The target was a GIY-YIG nuclease family protein from Gammaproteobacteria.

Target sequence: MEKKNRPCGGGFDISNDIGNCPAIITKRTPKKHNFGIYYIYTGINGATENDILKYCRLSSGRNYFSELERKLNITLERIDEPNPDGIGSHYRYRIRSQKDAQKIINLINARAAHGNYQGLSQEQINSILSLYPTE

Starting nanobody, numbered sequentially along the chain: QVQLVESGGGLVQAGGSLRLSCAASRSTFGILIMGWYRQAPGKQRELVADITNDGDTNYADSVKGRFTIARDNAKNTAYLQMNSLKPEDTAVYYCNAAVFTRGIIELWGQGTQVTVSS

Co-folded model of the target and the binder:
Amino acid sequence: MEKKNRPCGGGFDISNDIGNCPAIITKRTPKKHNFGIYYIYTGINGATENDILKYCRLSSGRNYFSELERKLNITLERIDEPNPDGIGSHYRYRIRSQKDAQKIINLINARAAHGNYQGLSQEQINSILSLYPTE
Amino acid sequence: QVQLVESGGGLVQAGGSLRLSCAASRSTFGILIMGWYRQAPGKQRELVADITNDGDTNYADSVKGRFTIARDNAKNTAYLQMNSLKPEDTAVYYCNAAVFTRGIIELWGQGTQVTVSS
Repeated sequence: MEKKNRPCGGGFDISNDIGNCPAIITKRTPKKHNFGIYYIYTGINGATENDILKYCRLSSGRNYFSELERKLNITLERIDEPNPDGIGSHYRYRIRSQKDAQKIINLINARAAHGNYQGLSQEQINSILSLYPTE
Repeated sequence: QVQLVESGGGLVQAGGSLRLSCAASRSTFGILIMGWYRQAPGKQRELVADITNDGDTNYADSVKGRFTIARDNAKNTAYLQMNSLKPEDTAVYYCNAAVFTRGIIELWGQGTQVTVSS
């Protein structure tokens, strides 16, 4: 019910009221999957390395973008943006089209099938594709 | 459309405990990150804790070891267990979530008052 210092099984742990930590993260997915899901939902807005750090807790977001390009033989658009402190700049990485988004979706679902965890449903796929231009 | 519904605040003596809850009011395609920020009078809103959809947690230094965040993805709900509360923990606590809908949107709860008396 009451807490331990360490969360339940990689999540939240308790034991005497709820008693306890509520049911915790009921299913875990790999970091690479979480990156893919986040990124594909950005649509034409794209994402930066800082977005990936914030939302996916991944400190080397550039490597994940480069892996997508290499594995899928696609080119992500790179937009040069100034850093918030005004010193230097960074890239925003954008998916260029529905065609490229579909390739990323296919990779996400292939990984999910291989790893035996939940991938994207057809309803989710349709919603995601609507975020991207057909050309 | 999708709203965050918060509960669990209140008045407690120093050394006591409270649990906050935050649930998405409707089905979504998923919730990416959930967490709490807090704002004391005259101060800027600050992150307290957040948790990714795969269970990776982050805590403000001032609450490490005392607060624990967890989530139940099946219920789209996060929980903040606050132990060993101190008067300086007094603030309005706001649930925050990034949710997948037709894109990614950021949602804020209405805020829950937590008051810790000496």

All structures and binding effects here were inferred by computation rather than observed.

When it came to N53Y, in the binder's CDR2, predicted binding got much worse. N53 had only grazed the target's N34, and the mutant had no reliable bound pose. The spot may have been too cramped for a tyrosine ring.

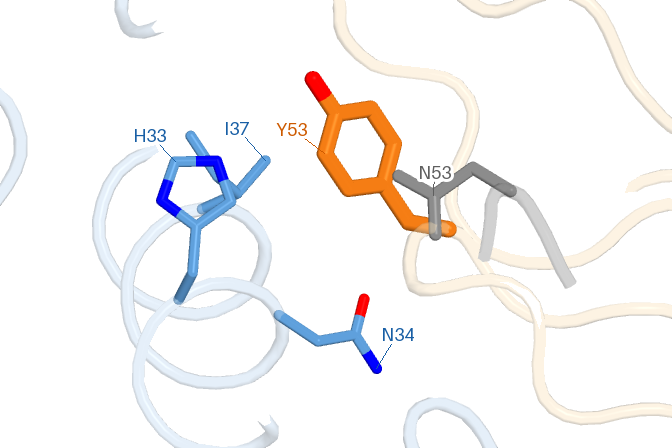
N53Y beside target H33, N34 and I37, with the old side chain in gray, the new one in orange and target residues in blue. Dashes in these pictures mark polar contacts in a single prediction; some don't hold up in repeat predictions, and the text doesn't count them.

The predicted outcome for F29I in CDR1, compared with the parent sequence, was a loss. F29 had rested against the target's helical E123, Q124 and S127, with a backbone hydrogen bond to Q124. The mutant could not be placed with confidence, perhaps because a branched isoleucine covered that surface less well than a flat ring.

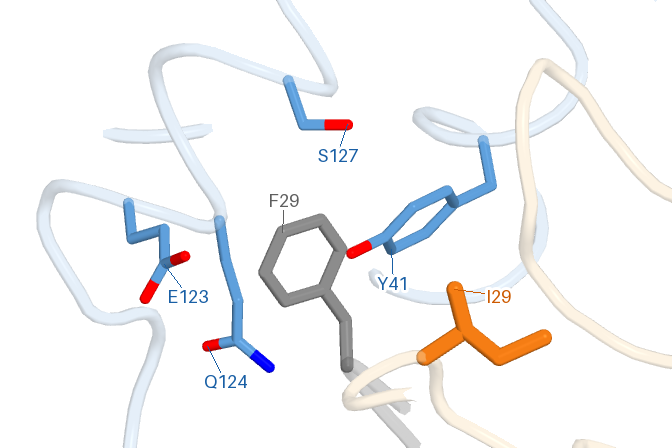
F29I with target Y41, E123, Q124 and S127.

Introduced into CDR2, D56L gave a predicted affinity that was roughly conserved. D56 had formed a salt bridge with target K31 and met target R57 through both packing and a backbone hydrogen bond. Leucine kept only the packing, the pose moved, and the binder's D54 also lost its bridge to K31. The contacts did not explain why this cost so little, and the swap was not kept.

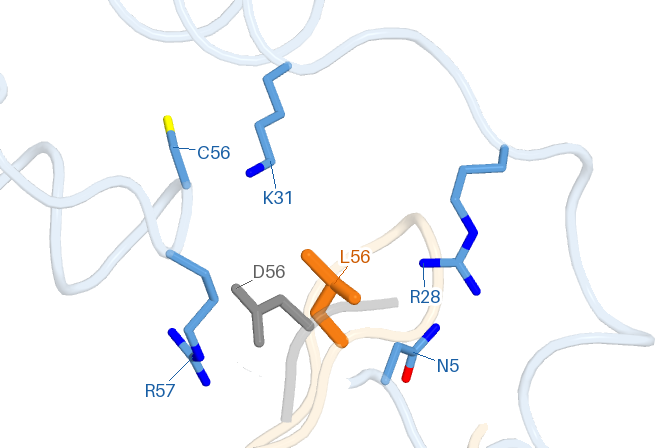
D56L amid target residues including R28, K31 and R57.

When I105L was applied in CDR3, modelled binding strengthened. Neither isoleucine nor leucine touched the target consistently, so the contacts offered no explanation, though an effect on the loop's shape was possible. This mutant became the parent sequence.

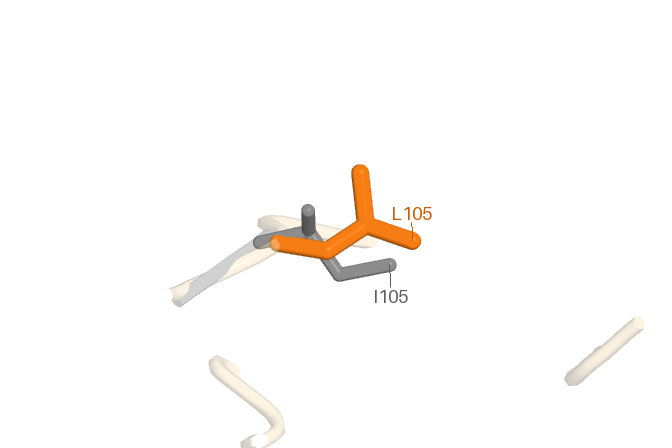
I105L, with no target residue near enough to draw.

Once I104H was made in CDR3, the predicted interaction was badly undermined. I104 had nestled against Y38, Y41 and T42 on one face of a target helix, and with histidine no convincing complex emerged. A polar ring was probably a poor substitute for a greasy side chain beside those tyrosines.

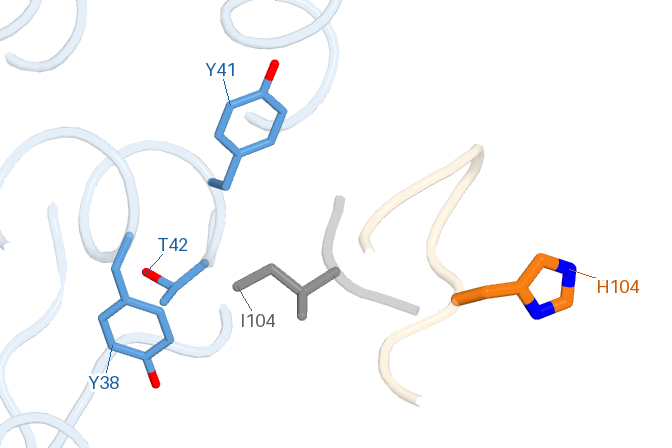
I104H laid onto the parent's pose, with target Y38, Y41 and T42.

The computed verdict on G103D, also in CDR3, was strongly detrimental. G103 had brushed the target's Y41 and L131, whereas the mutant found no dependable pose. A negative charge held close to the backbone may have been unwelcome next to these largely nonpolar residues.

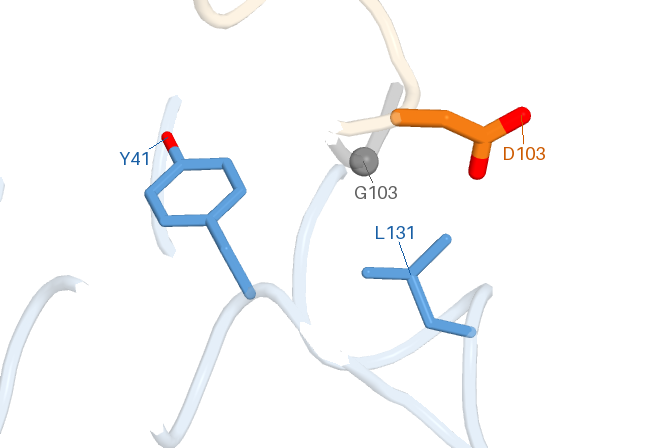
G103D laid onto the parent's pose, with target Y41 and L131.

As for L32F in CDR1, predicted binding got worse. Leucine had touched both Y38 and Y55 of the target, but phenylalanine kept only Y38. The binder shifted, and its F100 lost contact with Y38, although its A98 picked up target Y55 and its D56 gained a backbone hydrogen bond to target R57. The larger ring seemed to disturb the fit around the two tyrosines.

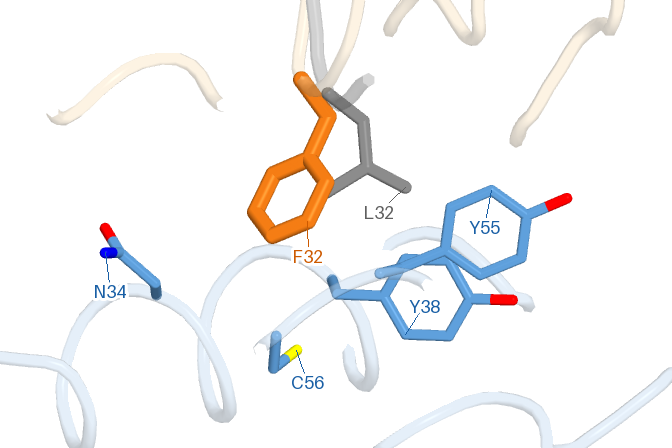
L32F with target N34, Y38, Y55 and C56.

Against the parent sequence, the modelled outcome for R102L in CDR3 was a loss. Arginine had skimmed the target's S127, S130 and L131, while leucine settled onto L131 in an altered pose. The new hydrophobic contact may not have made up for that movement or for the missing charge.

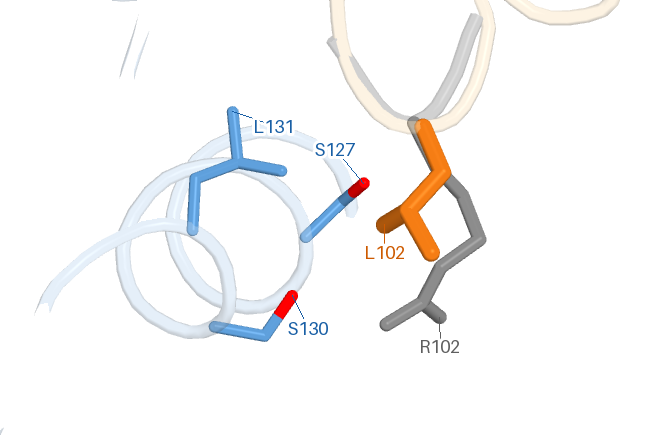
R102L with target S127, S130 and L131.

Placed in CDR2, D50E gave a predicted affinity that was severely compromised. D50 had formed a salt bridge with target R57, and the mutant yielded no trustworthy pose. Since glutamate carried the same charge, its extra carbon was the likely problem.

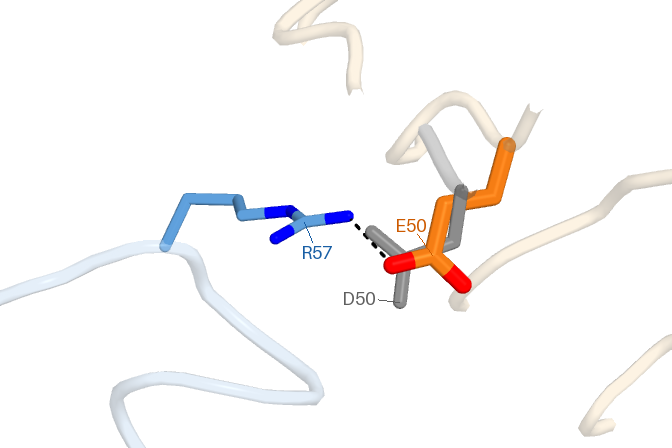
D50E with target R57.

With I33L applied in CDR1, binding was expected to strengthen. Isoleucine had leaned on target Y55, and leucine reached K54 as well. Elsewhere, the binder's D56 gained a backbone hydrogen bond to target R57, while its R71 and A98 gained packing against target A23 and Y55, respectively. Moving the side chain's branch outward may have helped the whole nanobody seat better. The swap joined I105L in the parent sequence.

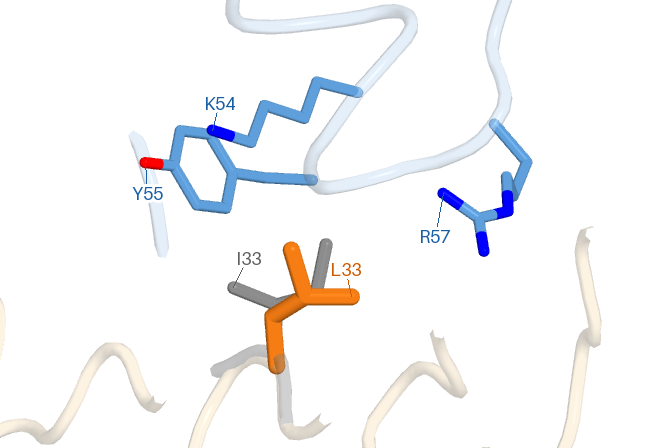
I33L with target K54, Y55 and R57.

Once D56H was made, the modelled interaction was undermined. Histidine still lay against target R57 but gave up the backbone hydrogen bond to it and the salt bridge to target K31. The pose moved, separating binder D54 from K31 and binder R71 from target A23. Leucine had shed the same polar contacts at little cost, so lost charge alone seemed an incomplete explanation. Histidine's shape or the changed parent may have mattered.

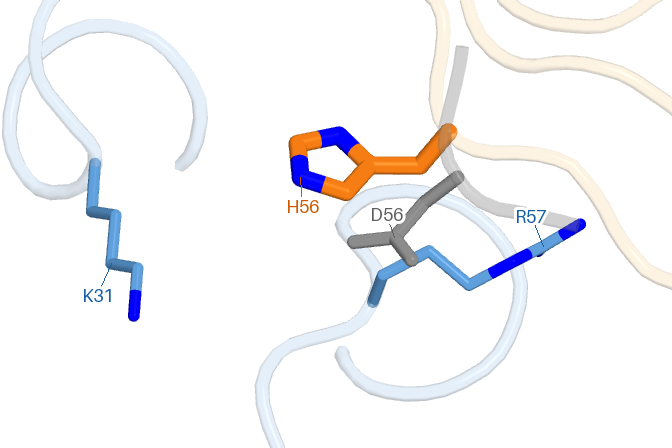
D56H with target K31 and R57.

D50E was tried again, now alongside L33, and the computed verdict was strongly detrimental. This time glutamate kept the salt bridge to target R57, but binder D56 lost its backbone hydrogen bond to that arginine, and binder R71 came away from target A23. The longer side chain may have preserved its own bridge at the expense of the surrounding fit.

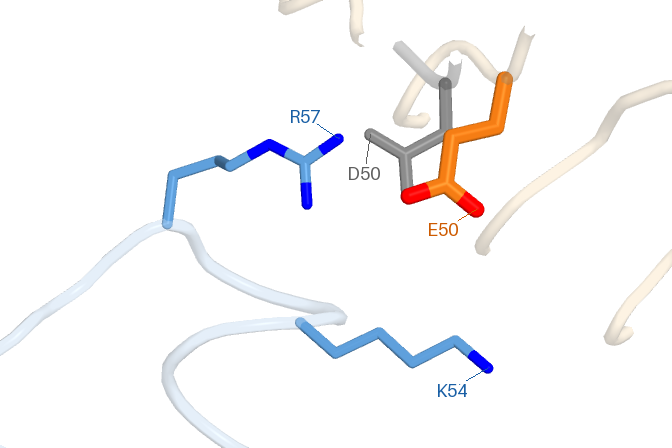
D50E with target K54 and R57.

When it came to F100Y in CDR3, predicted binding got better. Both rings sat against the target's I37, Y38 and Y41. The added hydroxyl made no identified hydrogen bond, so the contacts left the gain unexplained. The swap was carried into the parent sequence.

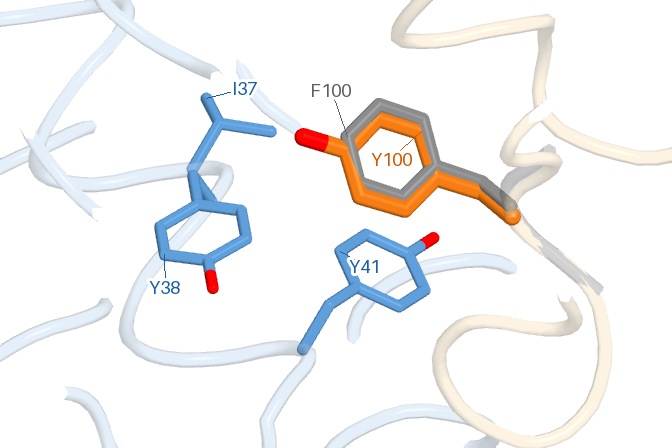
F100Y with target I37, Y38 and Y41.

The predicted outcome for I104G, relative to this new parent, was a heavy loss. Glycine removed the side chain that had pressed against target Y38, Y41 and T42, and no reliable pose remained. Lost hydrophobic packing was the simplest reading, possibly compounded by a floppier loop.

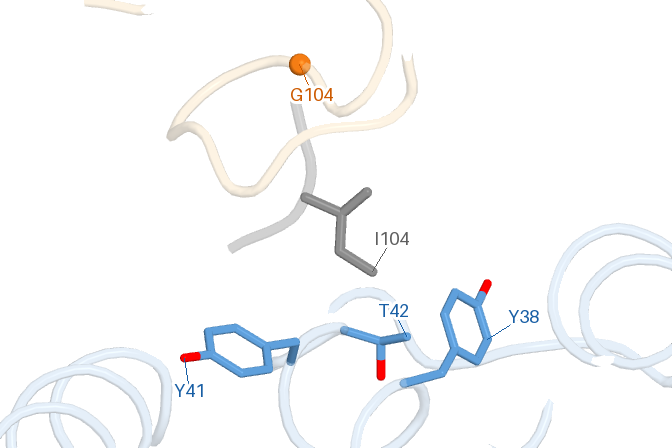
I104G laid onto the parent's pose, with target Y38, Y41 and T42.

Introduced at the same position, I104T gave a modelled affinity that was severely compromised. Threonine is branched like isoleucine but smaller and polar, and this mutant could not be confidently placed either. Together with histidine and glycine, it suggested that the target's Y38, Y41 and T42 patch needed a sizeable nonpolar partner.

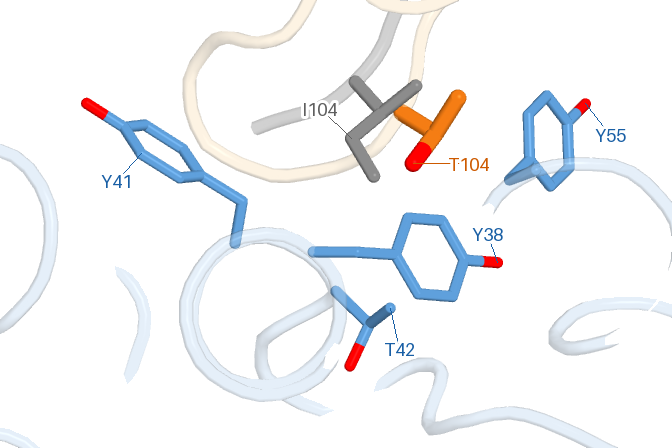
I104T laid onto the parent's pose, with target Y38, Y41, T42 and Y55.

When G103R was applied, binding was predicted to persist about unchanged. Like glycine, arginine only grazed target Y41 and L131, though binder F29 lost its packing on Y41 and binder I104 lost target T42. Glycine thus appeared dispensable, which pointed to aspartate's charge or shape as the earlier problem. The swap was not kept.

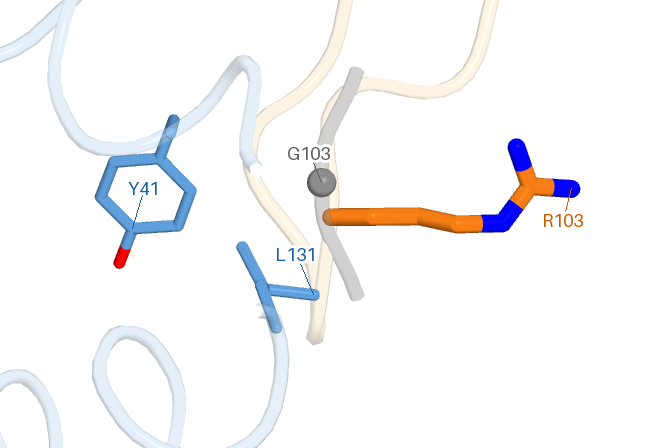
G103R with target Y41 and L131.

The best design combined I33L, F100Y and I105L. It had a confidently modelled interface and was predicted to bind far better than the starting nanobody.

Final sequence: QVQLVESGGGLVQAGGSLRLSCAASRSTFGILLMGWYRQAPGKQRELVADITNDGDTNYADSVKGRFTIARDNAKNTAYLQMNSLKPEDTAVYYCNAAVYTRGILELWGQGTQVTVSS

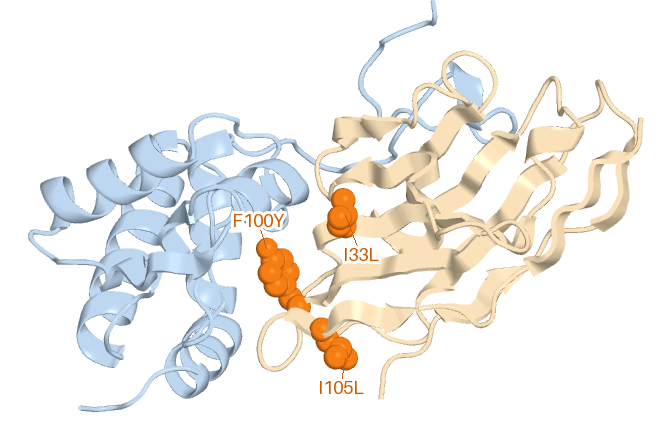
The final complex, with the target in pale blue, the binder in pale orange and side chains that differ from the start as orange spheres.

For this target, the predictions favored well-fitted hydrophobic side chains over its I37, Y38, Y41, T42 and Y55. On the binder, that meant isoleucine at 104, tyrosine at 100 and leucines at 32 and 33. They also favored a phenylalanine at 29 against the target's E123, Q124 and S127, and a leucine at 105 despite its lack of steady contact.

On the polar side, they favored a short acid at binder position 50, facing target R57. Binder D56 paired with target K31, although leucine was tolerated there in the starting design. The framework took part too, with binder R71 and N73 making backbone hydrogen bonds to the target loop around P22 and I24, but no mutant tested these.

The changes to avoid, by these predictions, were small or polar residues at binder position 104, aromatic bulk at 32 or 53, glutamate at 50, histidine at 56, leucine at 102 and aspartate at 103. Every predicted gain came from a conservative swap, yet D50E suggested that even one extra carbon could be too much.